Scientist: The target is a DUF1266 domain-containing protein from Marinobacter: MTDFALTEEQRQWLFGLSSPMVAINVDAEASYLEPAMWPDHKTPEFLALEDSWGISNRDDLLSTVAQMTDDGHATSIPTDYWRWPQQTPSERAQARACPDPEPQHLLETFVDRTAVLTGQGGIRAWDLARMGFLLRSGYFLSYLDEAEMLHLHLQLALRARYWYQSWDQYLAGFLCGRLLWRTLNCDSADEVAELLLGNAAQEWLEPLFRELNTAFTNPANSLPWDLELPHSERPDSLPEMLT

The starting nanobody is: QVQLQESGGGLVQAGGSLTLSCAVSGLKLSSLLVGWFRQAPGKEREFVAAIYVRFGITYYTDSVKGRFTISRDNAKNTVFLQMNSLKPEDTAVYYCAAPRNEFPGLYSNEKIYKYWGQGTQVTVSS

Folding the sequences together gives this model.
Amino acid sequence: MTDFALTEEQRQWLFGLSSPMVAINVDAEASYLEPAMWPDHKTPEFLALEDSWGISNRDDLLSTVAQMTDDGHATSIPTDYWRWPQQTPSERAQARACPDPEPQHLLETFVDRTAVLTGQGGIRAWDLARMGFLLRSGYFLSYLDEAEMLHLHLQLALRARYWYQSWDQYLAGFLCGRLLWRTLNCDSADEVAELLLGNAAQEWLEPLFRELNTAFTNPANSLPWDLELPHSERPDSLPEMLT
Amino acid sequence: QVQLQESGGGLVQAGGSLTLSCAVSGLKLSSLLVGWFRQAPGKEREFVAAIYVRFGITYYTDSVKGRFTISRDNAKNTVFLQMNSLKPEDTAVYYCAAPRNEFPGLYSNEKIYKYWGQGTQVTVSS
């Protein structure tokens, strides 16, 4: 049996993909560098995958990762980040000139303001970071062994590098995705506007952005985006997925 | 208490149309994801359609795309499933469902849905 080996830097780079999920959970002692994301605890009550994610076993985990990696919230929420690089200045001006108090216009305004930050990948990082979180959580819960968790992480890395050119773009995609996800629970167009375009956006994102950029253990702060990563053979114990 | 109540089921001939309703109480409709699922005899329950009510964002399983339309009426706190061009394969008990607030998972994963109606039978005859 050929065992692929990752260097410590390569492992850390992979865990950088879920660093935004660590930043959200620092008060619960999430770790940027620990493979299972959490220090050893005698109980997993702070990790409630069944209630939140509908994940109660290995098959649920694998099905969720298989589906949401390429077909999650980034494809469900109607944002046109992929079109933005190809729009002419006139097309962008016409989109902005459409007066509409409806939430869809607010989404379009938000995309227009943020597309330079995320690039064409848009909010794909929102899904990818959360799948990295699920892989590390699955390892913590013994739904995956380490080789399976790392192999699937490498498949996330291929997608991240396909969509994004830098850690800054990736992290911007996550932050924008988190805001857009939060709008699904707003009660009114005024709340959507405040969350996406007003003071609530700044207040809600600033602590997370600060944590991500100042945590010295966050691999996204110390490792180059283009760090060389190995090719990985799929372990025999995993079904064909994320090909 | 959160309650979901389906209505509008019945017998219809193939090619016909039917509108299902899901009345929601105990939660604000405007902040909900509402999903429709169906279960045919001897089969597992499967996803049909969902709506993020705030934005009117809709999703459909491939087999109903173009034939079914999910919509809402906030004043009546009700979600509708308009089913057109019905086929015998659409025969099933139809359920509406909603998750608790702020779910991270995918709209088609039935395990995120915590509140379920009792179901309404739709029968499509040939």

Where do they meet?

Colleague: The binder's CDR3 lies against a mostly helical surface including target Ser52, Trp53, Met68 and Trp181. CDR2 reaches a hydrophobic patch around target Leu184 and Val192, and CDR1 meets target Asp187. Numbering is sequential along each chain, not an antibody scheme. All structures and outcomes here are computed, and none is measured.

Scientist: In the binder's CDR3, Pro104 rests on target Ser52 and Trp53, its backbone hydrogen-bonding to Arg130. What does p.Pro104Gln do?

Colleague: It comes out ahead in the prediction and becomes the reference, the design that subsequent variants build on and are compared with. Glutamine keeps those contacts, reaches target Trp181 and adds hydrogen bonds with Ser52, His73 and Arg130. Unlike proline, it offers a backbone NH and a polar side chain, which probably suit these partners.

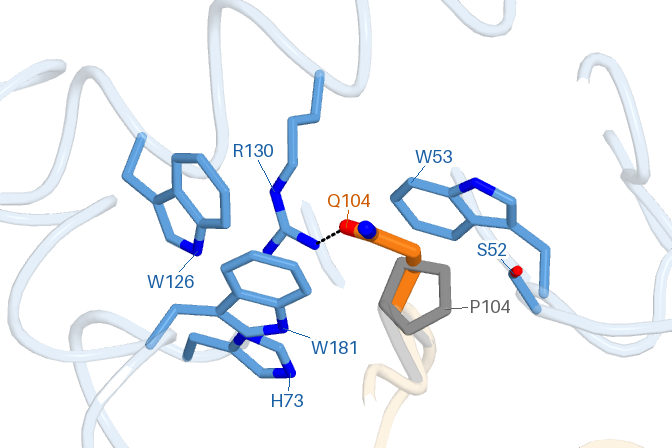
The p.Pro104Gln replacement, old side chain gray and new orange, with target residues including Ser52, Trp53 and Arg130 in blue. These views use one predicted model apiece and draw its polar contacts as dashes; the text follows the consensus of the predictions, so the two can differ.

Scientist: Binder Gly105 makes backbone hydrogen bonds with target Ser52 and His73. What about p.Gly105Leu?

Colleague: Computed binding drops sharply. Leucine touches target Trp53 but loses both bonds, suggesting that a side chain displaces the loop.

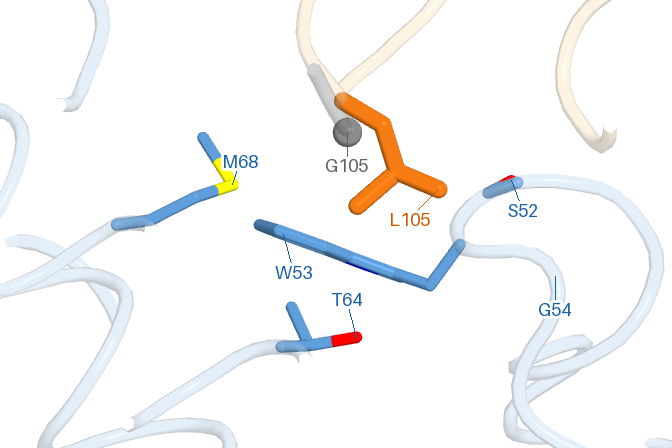
The p.Gly105Leu replacement near target Ser52, Trp53 and Met68.

Scientist: How do p.Ser30Asn, p.Arg54Ile and p.Glu102Asp fare together? Binder Ser30 grazes target Asp187. Binder Arg54 hydrogen-bonds to the backbone of target Cys186 and Asp187 and touches Ser188 and Val192. Binder Glu102 contacts target Trp181 and Asn185 and pairs with Arg182.

Colleague: They are predicted to stabilize the complex, and all three enter the reference. Ile54 lies against target Leu184, Cys186, Asp187, Ser188 and Val192. Binder Asn30 has no lasting contact here, and Asp102 gives up the salt bridge. Isoleucine may suit the hydrophobic patch better, but no replacement can be credited separately.

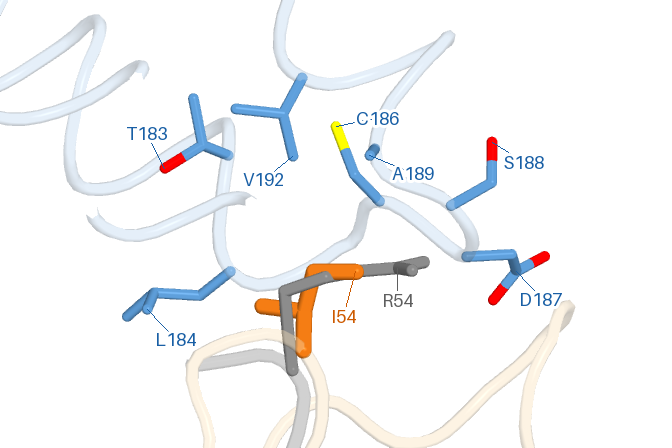
The p.Arg54Ile replacement near target Leu184, Cys186 and Val192.

Scientist: And p.Gly105Arg, where the binder's glycine still bonds to target Ser52 and His73?

Colleague: This variant falls far behind in the prediction. Arginine touches target Trp53 and hydrogen-bonds to Thr64, but the backbone bonds disappear. New contacts apparently cannot repay the loss of glycine's close fit.

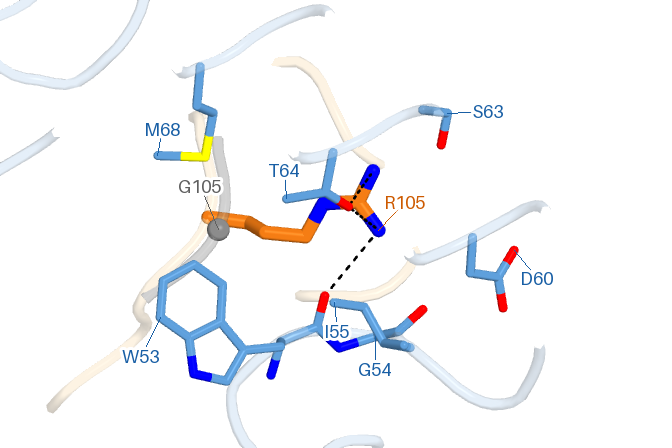
The p.Gly105Arg replacement near target Trp53, Asp60 and Thr64.

Scientist: In CDR2, Tyr59 leans on target Ser76 and hydrogen-bonds to its backbone. What follows from p.Tyr59Trp?

Colleague: Computed binding is about level, so tyrosine stays. Tryptophan makes the same contacts, plausibly because it too combines an aromatic ring with a hydrogen-bond donor.

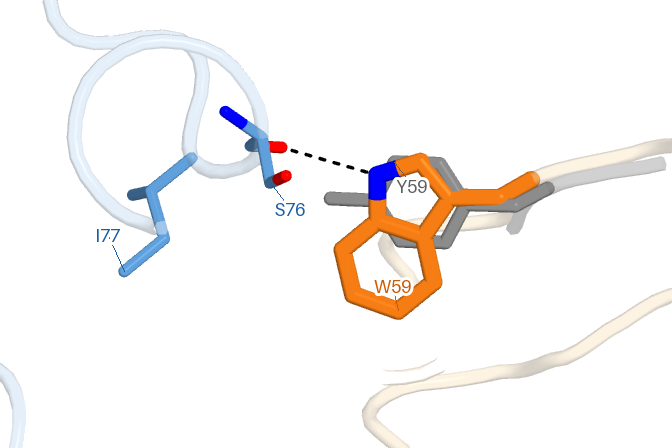
The p.Tyr59Trp replacement beside target Ser76 and Ile77.

Scientist: In CDR3, Phe103 hydrogen-bonds through its backbone to target Trp181. What about p.Phe103Val?

Colleague: Computed binding goes up, making this the reference. Valine keeps that bond and nestles against target Ser52, while the backbones of binder Ser31 and Asp102 gain bonds to target Asn185. The smaller side chain may let both loops settle.

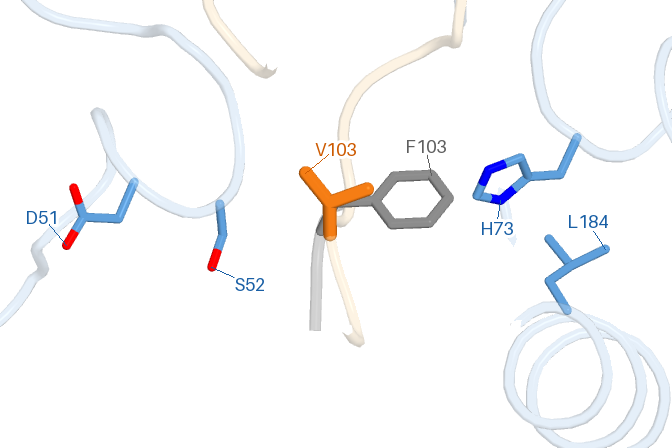
The p.Phe103Val replacement near target Asp51, Ser52 and His73.

Scientist: So Ser31, in CDR1, now touches and bonds to target Asn185. How does p.Ser31Arg fare?

Colleague: It is predicted to destabilize the complex. Arginine only brushes target Asp187, and both it and binder Asn101 lose contact with target Asn185. A compact residue seems more useful here than a positive charge.

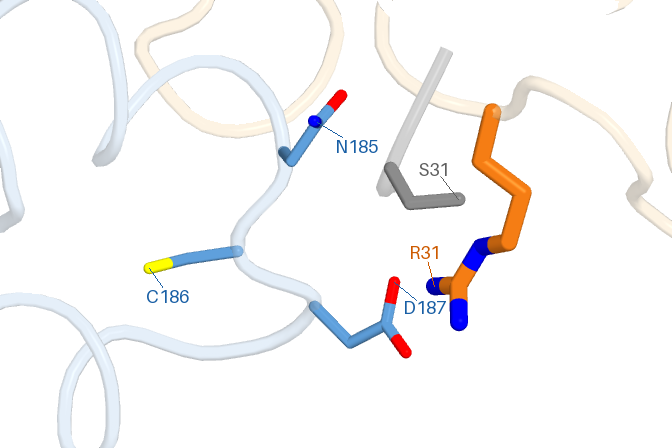
The p.Ser31Arg replacement beside target Asn185, Cys186 and Asp187.

Scientist: Suppose p.Ser31Arg comes with p.Lys28Thr and p.Phe55Leu. Binder Lys28 forms a salt bridge with target Asp187, and Phe55, in CDR2, covers target Pro103, Leu107, Thr183, Leu184 and Val192.

Colleague: That variant comes out behind in the prediction. Neither Thr28 nor Arg31 holds a target contact, and Leu55 no longer reaches target Leu107. Lost charge pairing and reduced hydrophobic coverage could both add to the cost of replacing Ser31.

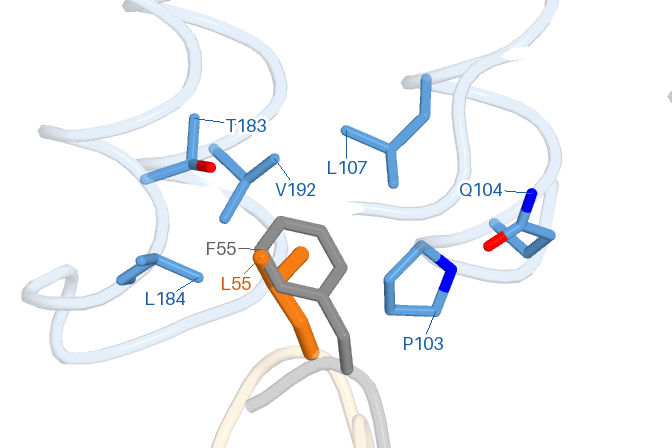
The p.Phe55Leu replacement near target Pro103, Leu107 and Val192.

Scientist: What if p.Lys28Thr and p.Ser31Arg instead accompany p.Asn101Gly, removing a CDR3 side chain that touches target Asn185?

Colleague: Computed binding goes down. Arg31 now lies against target Asn185 and Asp187, but the salt bridge is gone and binder Gly101 finds no stable partner. Their individual effects cannot be separated here.

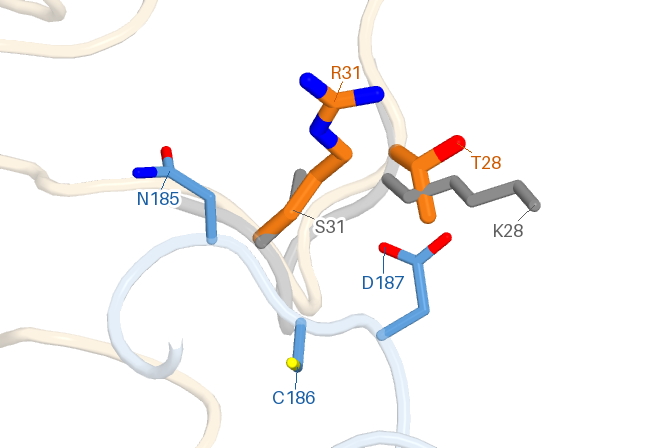
The p.Ser31Arg and p.Lys28Thr replacements beside target Asn185 and Asp187.

Scientist: And p.Asn101Gly alone, at that contact with target Asn185?

Colleague: It trails the reference in the prediction. Target Asn185 loses its contacts with binder positions 31, 101 and 102, so the binder's asparagine probably supports a small network that flexible glycine cannot hold together.

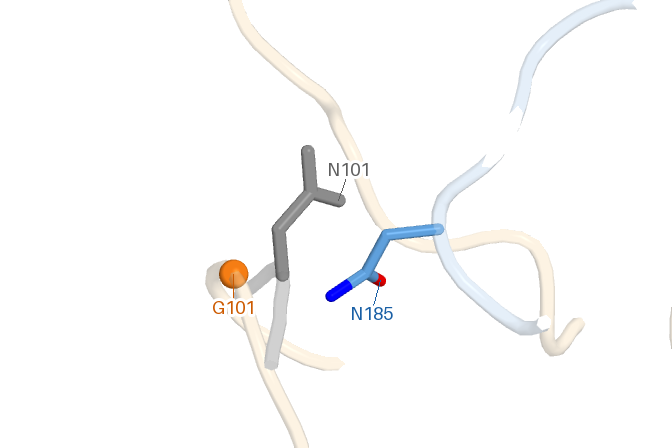
The p.Asn101Gly replacement beside target Asn185.

Scientist: Binder Tyr52, Ile57 and Gly105 contact target Leu184, Pro78 and Ser52, respectively. What do p.Tyr52Val, p.Ile57Leu and p.Gly105Val do together?

Colleague: They are predicted to destabilize the complex greatly. Both CDR2 positions keep their partners. Val105 touches target Trp53 and Met68 and bonds to His73, but loses Ser52. That echoes the other glycine replacements, although the CDR2 changes may contribute.

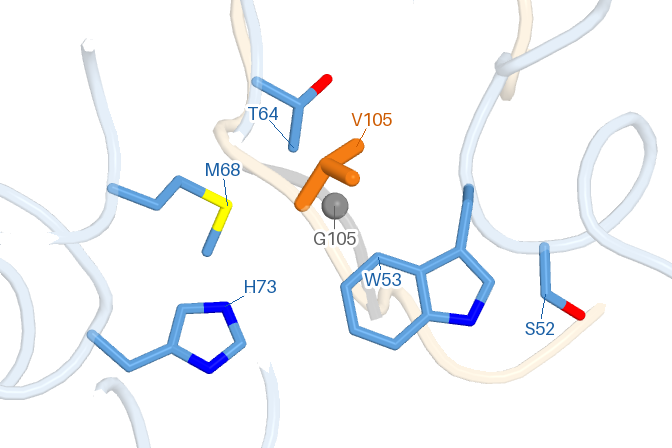
The p.Gly105Val replacement near target Ser52, Trp53, Met68 and His73.

Scientist: Leu106, in CDR3, sits against target Gln67, Met68 and Gly72. What about p.Leu106Ala?

Colleague: Computed binding falls steeply. Of those target residues, alanine reaches only Met68, probably leaving empty a space that leucine fills.

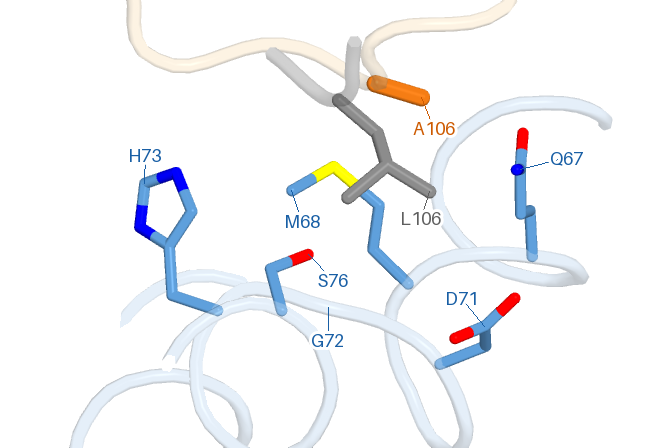
The p.Leu106Ala replacement near target Gln67, Met68 and Gly72.

Scientist: Binder Tyr52 rests on target Leu184. How does p.Tyr52Asn compare?

Colleague: The prediction puts it far behind. Asparagine hardly reaches target Leu184, and binder Ile54 loses that contact too. A short polar group seems a poor cover for this hydrophobic residue.

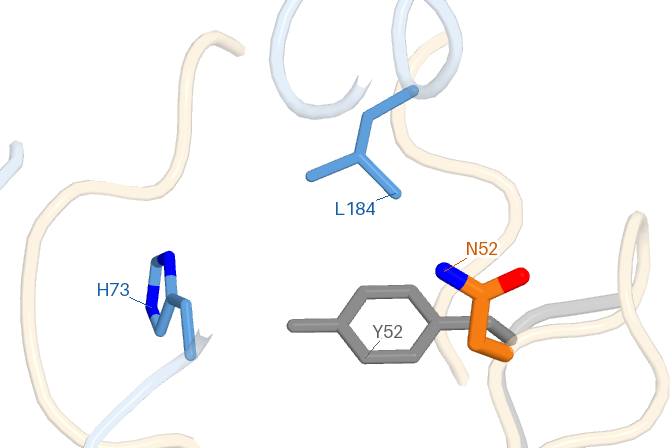
The p.Tyr52Asn replacement beside target His73 and Leu184.

Scientist: And p.Tyr52Asp, at the same contact with target Leu184?

Colleague: There is a large loss in computed binding. Aspartate only skims that leucine, and binder Ile54 again lets go of it. Lost packing is the likely shared cause, since neutral asparagine also fares poorly.

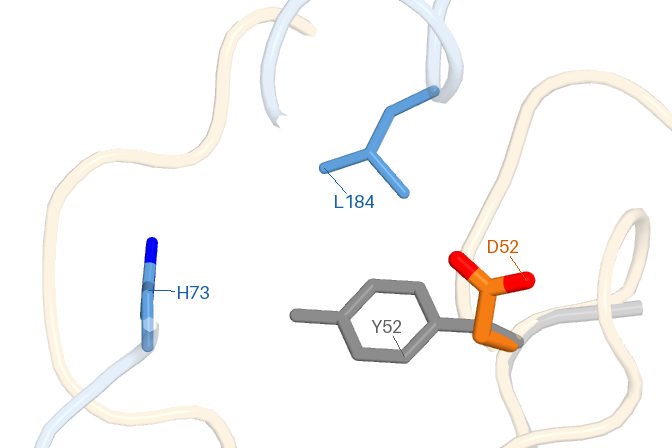
The p.Tyr52Asp replacement beside target His73 and Leu184.

Scientist: Binder Phe55 covers the patch including target Leu107, Thr183 and Val192. What does adding a hydroxyl through p.Phe55Tyr do?

Colleague: The prediction is essentially unchanged, and phenylalanine stays. Tyrosine gains a hydrogen bond to target Thr183 but loses Val192, changes that may offset each other.

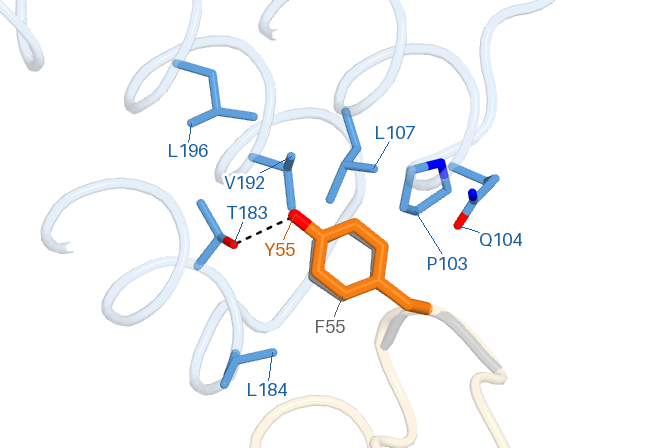
The p.Phe55Tyr replacement near target Leu107, Thr183 and Val192.

Scientist: What about p.Tyr59Asp, where the binder's tyrosine touches and bonds to target Ser76?

Colleague: It comes out behind in the prediction. Aspartate keeps no persistent target contact, probably because it lacks the reach and donor group that tyrosine and tryptophan share.

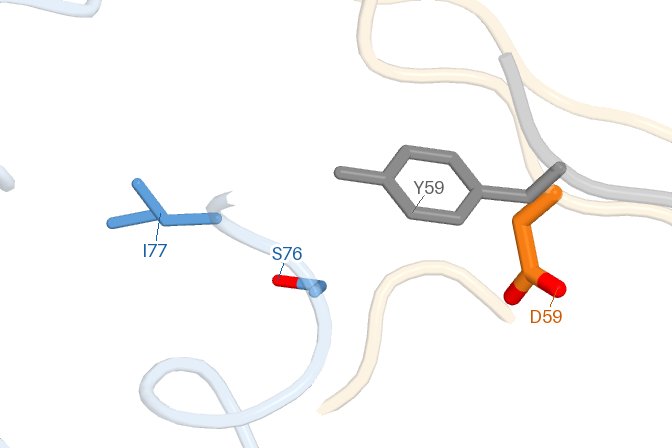
The p.Tyr59Asp replacement beside target Ser76 and Ile77.

Scientist: Which design leads overall?

Colleague: The reference carrying p.Ser30Asn, p.Arg54Ile, p.Glu102Asp, p.Phe103Val and p.Pro104Gln is far ahead of the start in the prediction, with a confidently modelled interface. Its sequence is: QVQLQESGGGLVQAGGSLTLSCAVSGLKLNSLLVGWFRQAPGKEREFVAAIYVIFGITYYTDSVKGRFTISRDNAKNTVFLQMNSLKPEDTAVYYCAAPRNDVQGLYSNEKIYKYWGQGTQVTVSS

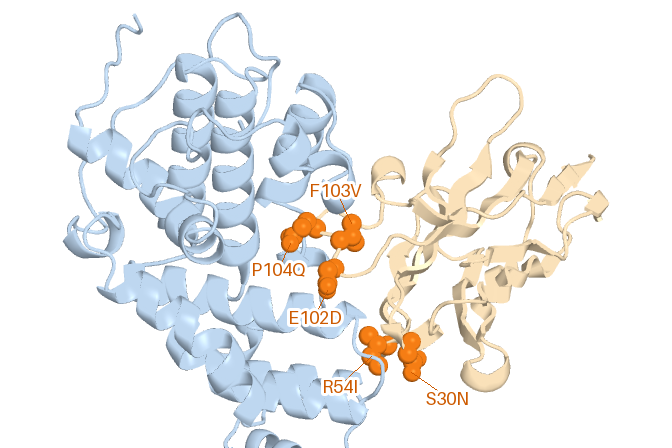
The whole final complex, target pale blue and binder pale orange, with side chains that differ from the start as orange spheres.

Scientist: What does this target want from a binder?

Colleague: The predictions favor a closely fitted CDR3: compact Val103 against target Ser52, Gln104 hydrogen-bonding to target Ser52 and Arg130, glycine at 105, and leucine's hydrophobic bulk at 106 beside target Met68.

In CDR2, they favor Tyr52, Ile54 and an aromatic residue at 55 covering the patch around target Leu184, though isoleucine's contribution is not isolated. Binder position 59 suits an aromatic hydrogen-bond donor facing target Ser76. Binder Ser31 and Asn101 supply small polar side chains around target Asn185, while binder Lys28 pairs with target Asp187.

The largest predicted penalties come from adding bulk at binder position 105, trimming 106, or putting a short polar residue at 52. Arginine at 31, glycine at 101 and aspartate at 59 are also disfavored.